# Fitting a minibinder to a rubrerythrin domain

How can a small protein cover hydrophobic side chains that lie among charged ones? This helical site on a bacterial rubrerythrin diiron-binding domain-containing protein mixes leucine, isoleucine and aromatic rings with acids and bases, which are costly to bury without a partner.

Target sequence: MSVFAASDIVEVAIRIEENGVNFYKFAEQIAKQQEAKELFAHLALEEVKHKKIFEQIFAKMEKSNTPESYEGEYNAYLRSYVDNNIIFTKEAMDKELSKVKDTIAAFDFAIRRELDSILYYHEIKKLVPAAQHGTIEQVIEEERKHFSILTEMKKRFTKQ

Starting binder: GMTFDEFLREVRELVRRIKNAPEGSDEGEEAKDALYDFMEYASLQLTEEQMNELFEEAARVMRQ

Modelled complex:
Amino acid sequence: MSVFAASDIVEVAIRIEENGVNFYKFAEQIAKQQEAKELFAHLALEEVKHKKIFEQIFAKMEKSNTPESYEGEYNAYLRSYVDNNIIFTKEAMDKELSKVKDTIAAFDFAIRRELDSILYYHEIKKLVPAAQHGTIEQVIEEERKHFSILTEMKKRFTKQ
Amino acid sequence: GMTFDEFLREVRELVRRIKNAPEGSDEGEEAKDALYDFMEYASLQLTEEQMNELFEEAARVMRQ
């Protein structure tokens, strides 16, 4: 019997963003094309900003004396969602990165990462205090723009 | 090509397939792959505003 507290949900978001920073730095290193390198470097900085945002949300939630918690079916749903959709541990990330051999593979991985995070952040928005909803929605909007930019650049490189 | 209403219907179907699949199943993994491919395809056809709406719809169905 474990309780999936609201702060745990935000801690997962911090881990997603941390993994994103590491991925985009890696993608920058392996990309051959200067435009792809510059995009990946920029996206790494964007993920650092998002990580800081979730760290601030987490800190605000820790100051609360009555943190929210979720039990039963919601806890199982959230745990399953995280376990099946999000690369969470360093070991799992290293394994997945070993499969990313070139610029196109980096775009493929990046695009799927962005979609996963967008869907997760929509879930966590509903599960955190309303005061944080506007901030989380702004992150979601930025991640949607990242998804769009990555998809468009991949298309251009595929046609070459 | 597909109308925007058709994009909305397809994304709902794909998300329902994910939700209804047994945990860890091949059916669930195939549905997730299909969703990734579909959203990438959609992003090349739709405007930014339409993509925003498509993402919102996917999230809405996921929560149900």

All structures and binding changes here come from computer prediction, not experiment. Each design mutates the parent sequence, the best one so far. The binder has 64 residues, and every residue cited with a higher number belongs to the target.

## Isoleucine in place of Leu44

Problem: What happens when this helix 2 leucine becomes its isomer?

Solution: The design is predicted to bind worse. Either side chain rests against target Lys155, but binder Lys32 loses its hydrogen bond to the backbone of target Asn84. Isoleucine branches nearer the backbone and may shift the helix.

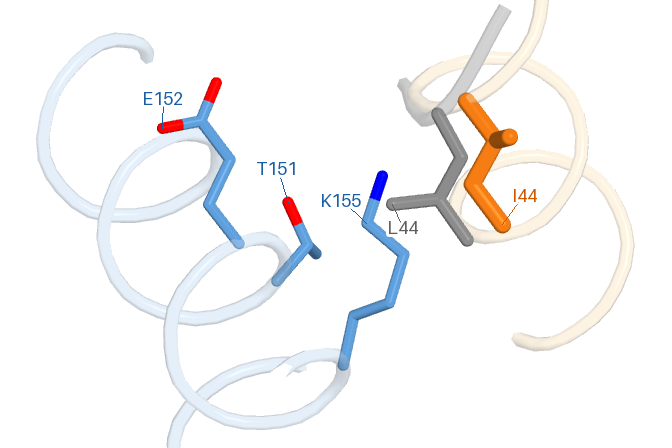
Isoleucine (orange) in place of Leu44 (gray), with target Thr151, Glu152 and Lys155 in blue. In every panel, a dashed line is a polar contact in that particular model; the text counts only contacts that most of the models share.

## Glutamate in place of Asp33, isoleucine in place of Met39

Problem: How does helix 2 fare with a longer acid and a branched hydrophobic residue?

Solution: Predicted binding is greatly reduced. In the parent sequence, Asp33 forms a salt bridge with target Arg112, and Met39 lies against target Leu115. The mutant cannot be placed reliably on the target, so its contacts offer no explanation.

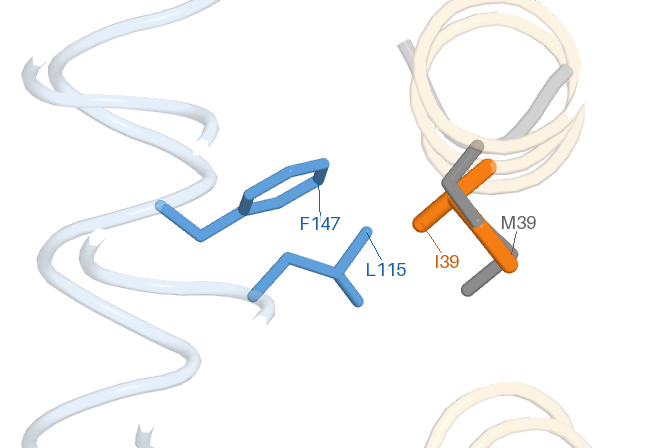
Isoleucine in place of Met39, with target Leu115 and Phe147.

## Isoleucine in place of Met39, lysine in place of Arg63

Problem: What if the same isoleucine accompanies an exchange of bases in helix 3?

Solution: This design also ranks far lower. Its position on the target is too uncertain to show what replaces the contacts with target Leu115 and Lys126. Ile39 is the shared suspect in these two designs, though neither isolates it.

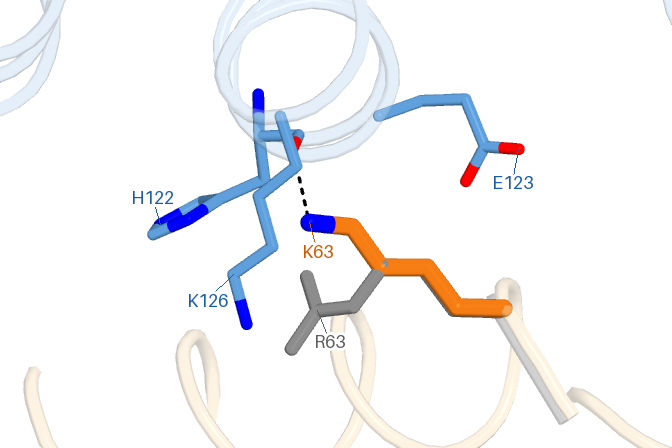
Lysine in place of Arg63, with target His122, Glu123 and Lys126.

## Arginine in place of Met62, serine in place of Arg63

Problem: What comes of moving a positive charge one position back along helix 3?

Solution: Predicted binding is improved, and both mutations enter the parent sequence. Like methionine, Arg62 hydrogen-bonds to target Tyr77 and lies against Tyr81. Arg63 held a positive charge close to target Lys126, whereas Ser63 hydrogen-bonds to it. That exchange plausibly helps offset the lost bond from binder Lys32 to target Asn84, although either mutation could contribute.

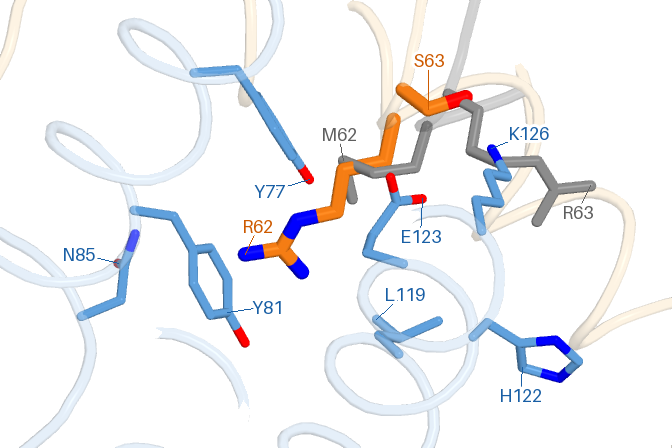
Arginine in place of Met62 and serine in place of Arg63, with target residues including Tyr77, Tyr81 and Lys126.

## Threonine in place of Asn52

Problem: How does a hydroxyl compare with an amide here in helix 3?

Solution: Threonine is predicted to boost binding and is carried forward. In the parent sequence, Asn52 simply rests against target Arg144. Thr52 keeps that contact and adds a hydrogen bond to it, a likely source of the gain.

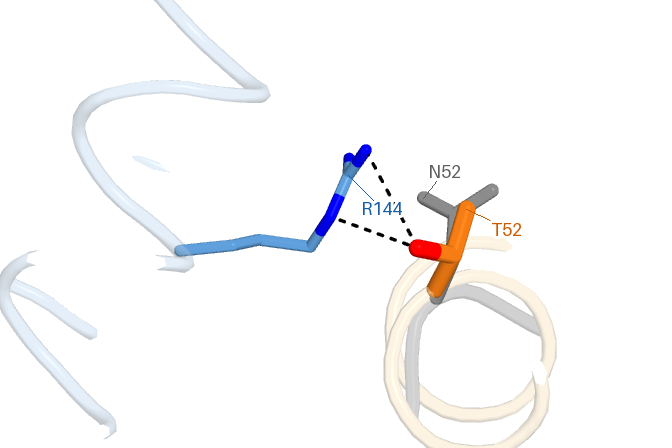
Threonine in place of Asn52, with target Arg144.

## Proline in place of Asp37, threonine in place of Phe55

Problem: What follows from putting proline in helix 2 and removing a ring from helix 3?

Solution: The pair is predicted to bind worse. Asp37 only grazed target Arg112, and Pro37 has no lasting contact. Phe55 nestled among target Leu115, Ile118, Arg144 and Phe147; Thr55 retains only Ile118 and hydrogen-bonds to His122. New contacts appear elsewhere, but lost hydrophobic packing, helix strain from proline, or both may outweigh them.

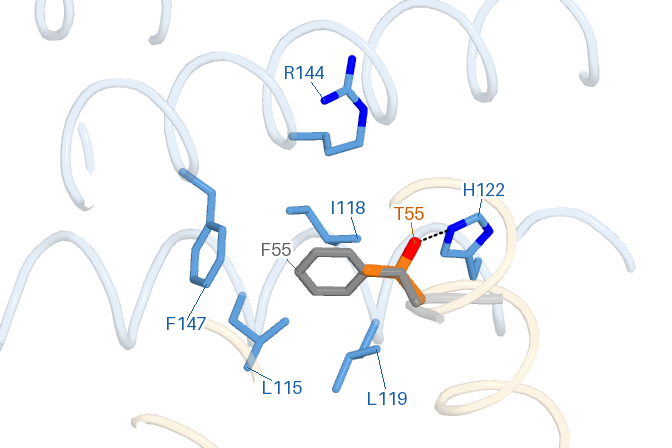
Threonine in place of Phe55, with target residues including Leu115, Ile118, His122 and Phe147.

## Tyrosine in place of Ala58, isoleucine in place of Arg62

Problem: How does helix 3 respond to gaining a ring and losing a charge?

Solution: Predicted binding is sharply reduced. Tyr58 presses against target Leu119, which alanine hardly reached. However, Ile62 gives up target Tyr77 and Tyr81, and binder Ser63 loses its bond to target Lys126. Crowding by tyrosine or a poor fit of isoleucine could be responsible.

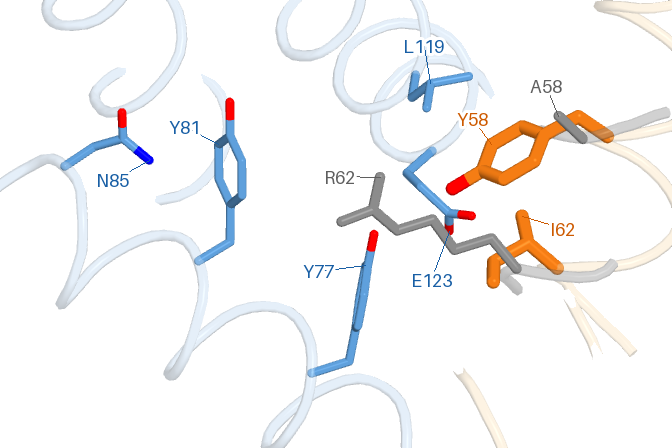
Tyrosine in place of Ala58 and isoleucine in place of Arg62, with target residues including Tyr77, Tyr81 and Leu119.

## Serine in place of Asp37

Problem: What is the effect of removing this negative charge from helix 2?

Solution: Predicted binding is essentially unchanged, and the parent sequence stays. Aspartate only brushed target Arg112 and serine finds no regular partner, so there was probably little to lose.

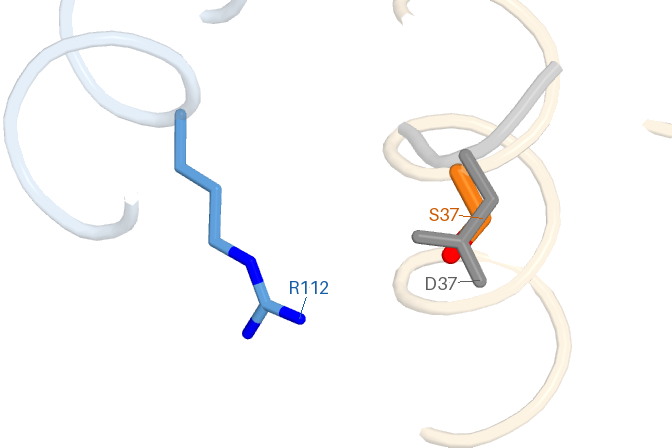
Serine in place of Asp37, with target Arg112.

## Lysine in place of Ser63

Problem: How does a long, basic side chain fare at the end of helix 3?

Solution: It is predicted to diminish binding. Lys63 lies against target Glu123 but forfeits serine's hydrogen bond to Lys126. A hydroxyl can accept a hydrogen bond from lysine and another charged amine cannot, which may explain the difference.

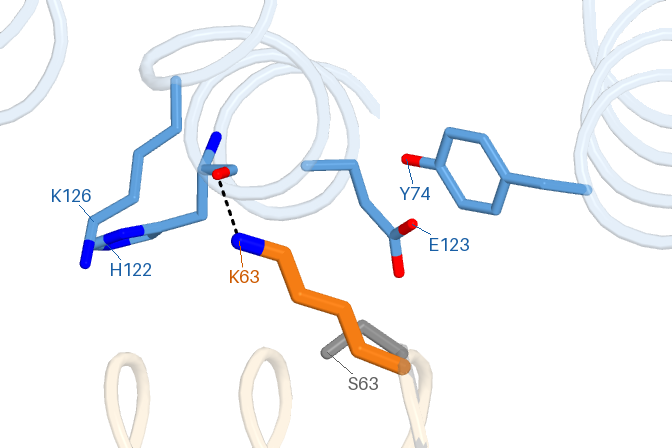
Lysine in place of Ser63, with target Tyr74, His122, Glu123 and Lys126.

## Phenylalanine in place of Ser43, arginine in place of Ser63

Problem: What happens when serines in helices 2 and 3 both become large residues?

Solution: The design ranks far lower. Ser43 touched target Phe147 and Thr151; Phe43 meets Ser148 and Thr151, and binder Met39 also loses Phe147. Arg63 trades the hydrogen bond to target Lys126 for packing against Glu123 and Lys126, bringing positive charges together. Both mutations may carry a cost.

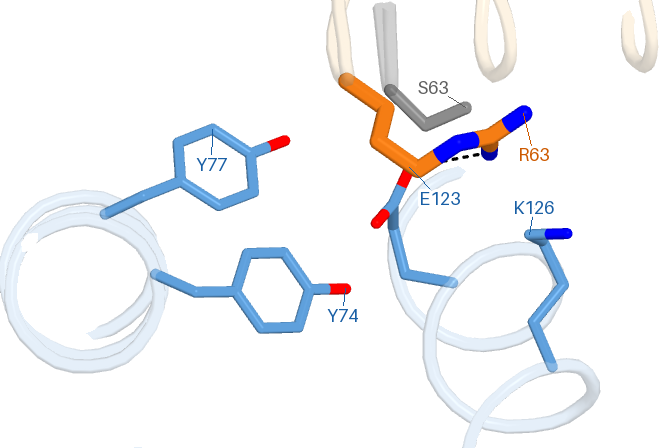
Arginine in place of Ser63, with target Tyr74, Tyr77, Glu123 and Lys126.

## Arginine in place of Ser63

Problem: What does the arginine do alone?

Solution: Predicted binding is reduced. Arg63 touches target Lys126 without the hydrogen bond. Binder Met39 again loses target Phe147, so that change does not require Phe43. The milder drop nevertheless suggests that Phe43 added its own penalty.

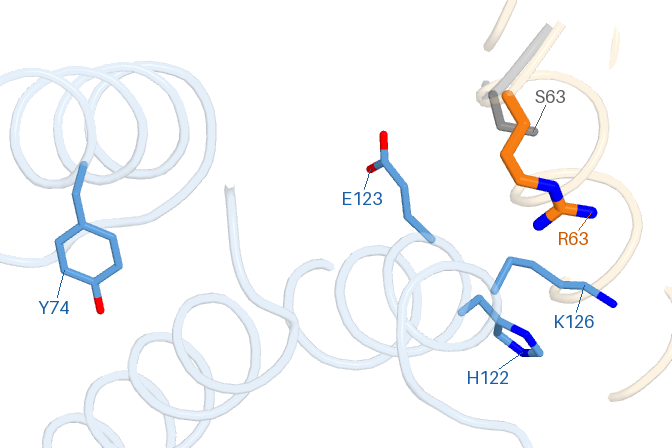
Arginine in place of Ser63, with target Tyr74, His122, Glu123 and Lys126.

## Threonine in place of Glu48, glutamate in place of Ser63

Problem: What if an acid moves from one end of helix 3 to the other?

Solution: The design is predicted to bind worse. Glu48 only skimmed target Lys145, and Thr48 makes no consistent contact. Glu63 forms a salt bridge with target Lys126 but also approaches Glu123. Repulsion between the acids may outweigh the bridge, though Thr48 could also contribute.

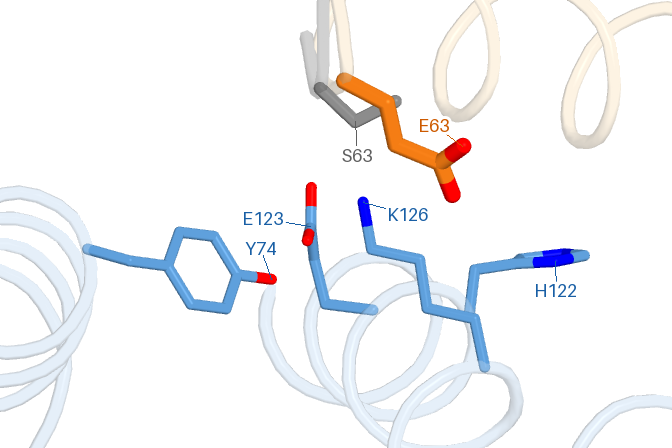
Glutamate in place of Ser63, with target Tyr74, His122, Glu123 and Lys126.

## Leucine in place of Arg62, asparagine in place of Ser63

Problem: How does an uncharged pair fare at the end of helix 3?

Solution: It ranks about level, so neither mutation is kept. Leu62 lies against target Tyr77 and Leu119, giving up arginine's hydrogen bond and its contact with Tyr81. Asn63 touches target Glu123 instead of bonding to Lys126. The effects may be small or may cancel.

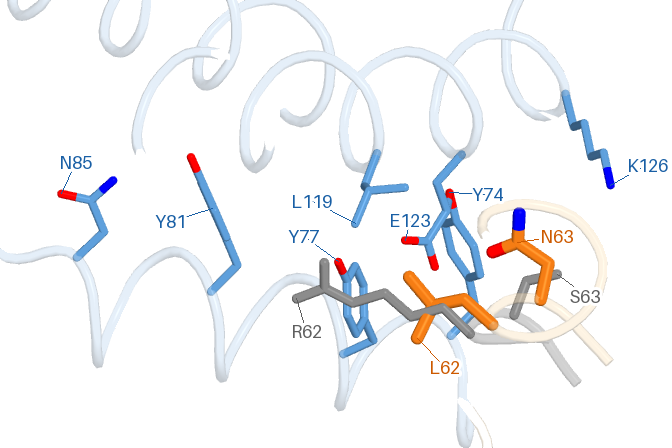
Leucine in place of Arg62 and asparagine in place of Ser63, with target residues including Tyr77, Leu119 and Glu123.

## Alanine in place of Glu56, leucine in place of Arg62

Problem: What if that leucine comes with an alanine midway along helix 3?

Solution: The design is predicted to bind better and becomes the parent sequence. Position 56 scarcely meets target His122 either way, and Leu62 rests on target Tyr77 without a hydrogen bond. The gain may be indirect: binder Ser43 now hydrogen-bonds to target Ser148, and binder Glu48 forms a salt bridge with target Arg144, though Thr52 no longer packs against that arginine. Neither mutation can be credited alone.

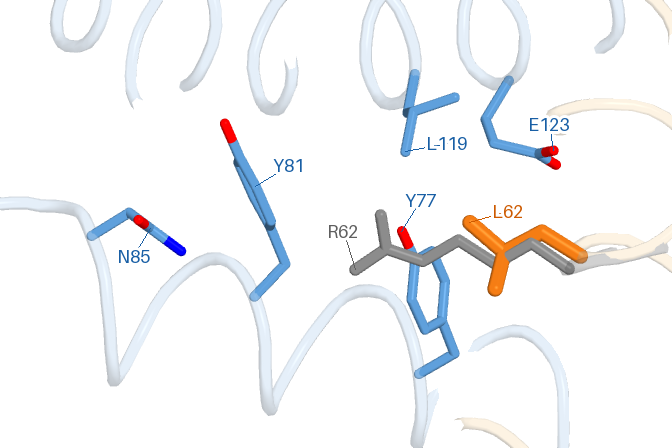
Leucine in place of Arg62, with target residues including Tyr77, Tyr81 and Leu119.

## Glutamine in place of Phe55

Problem: How does a flexible amide compare with the ring in helix 3?

Solution: Glutamine is predicted to bind far worse. It still reaches target Leu115 and Ile118 but loses Arg144 and Phe147. Hydrogen bonds from binder Ser43 to target Ser148 and from binder Thr52 to target Glu141 also disappear. The ring probably both covers the hydrophobic patch and steadies its neighbours.

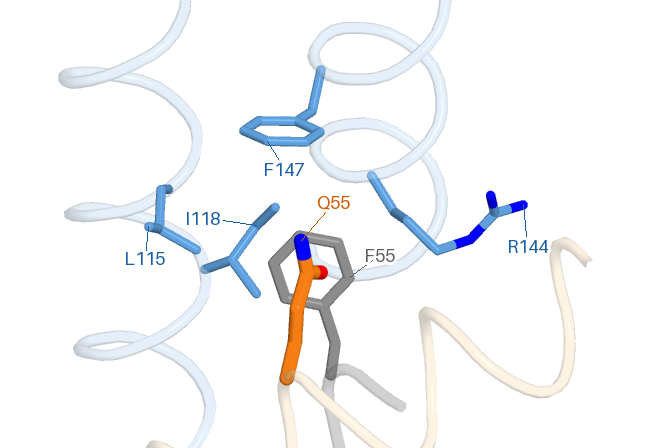
Glutamine in place of Phe55, with target Leu115, Ile118, Arg144 and Phe147.

## Glutamine in place of Glu48

Problem: What happens when this helix 3 residue keeps its shape but loses its charge?

Solution: Predicted binding is about the same, and Glu48 stays. Glutamine still lies against target Arg144, and its hydrogen bond apparently substitutes for the salt bridge.

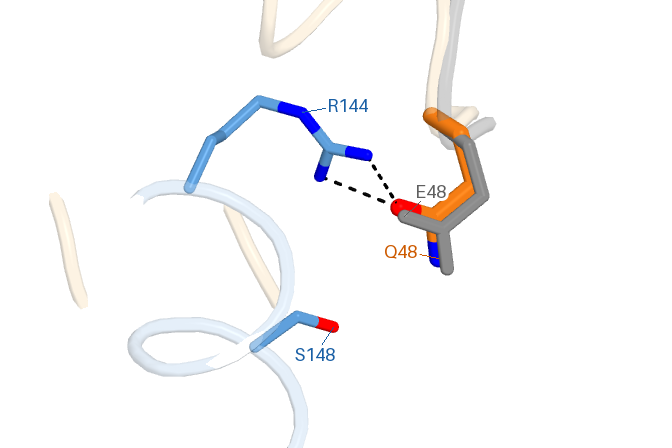
Glutamine in place of Glu48, with target Arg144 and Ser148.

## Tryptophan in place of both Glu48 and Arg60

Problem: What do two large aromatic side chains do on helix 3?

Solution: They are predicted to diminish binding. Trp48 lies against target Arg144 and Lys145, with a backbone hydrogen bond to Arg144 replacing the salt bridge. Position 60 remains at the fringe of target Lys126. Binder Met39, Glu40 and Ser43 lose contacts with target Phe147, Ile111 and Ser148, respectively, suggesting that the added bulk displaces helix 2.

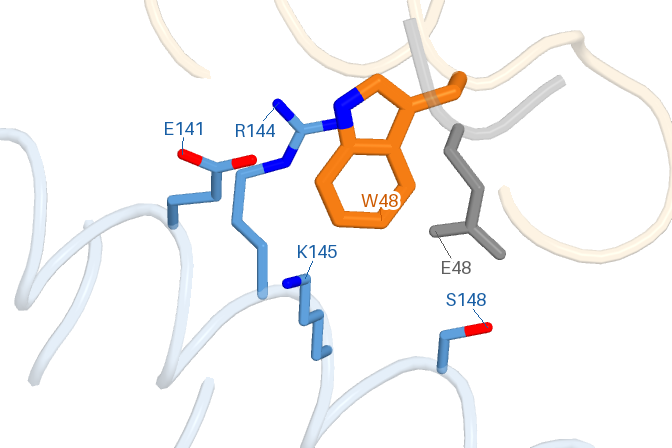
Tryptophan in place of Glu48, with target Glu141, Arg144, Lys145 and Ser148.

## What this target wants from a binder

The best design carries threonine in place of Asn52, alanine in place of Glu56, leucine in place of Met62 and serine in place of Arg63. It is predicted to bind far better than the starting binder, with a confidently modelled interface.

Final sequence: GMTFDEFLREVRELVRRIKNAPEGSDEGEEAKDALYDFMEYASLQLTEEQMTELFAEAARVLSQ

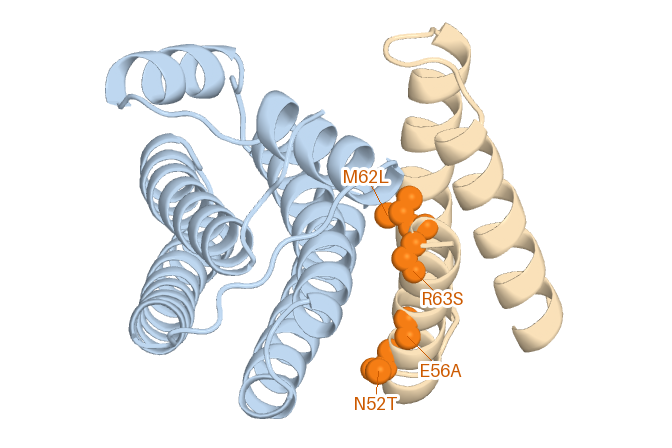
The final complex, with the target pale blue, the binder pale orange and the mutated side chains as orange spheres.

The predictions favor a hydrophobic centre, with binder Phe55 against target Leu115, Ile118 and Phe147, and Met39 alongside. Binder Tyr36 also covers Leu115, while Asp33 and Glu40 pair with target Arg112 and Lys154, although no design isolates their contributions.

Around that centre, they favor small hydroxyl side chains: binder Thr52 by target Glu141 and Arg144, Ser63 by target Lys126, and probably Ser43 by target Ser148. Leucine is preferred to isoleucine at binder position 44 and is accommodated at 62, against target Tyr77. Position 48 accepts glutamate or glutamine.

They disfavor polar replacements for Phe55 and long, charged residues at 63, where the target presents both an acid and a base. Less certainly, because the mutations came in pairs, they argue against isoleucine at 39 and bulky rings at 43, 48 and 58.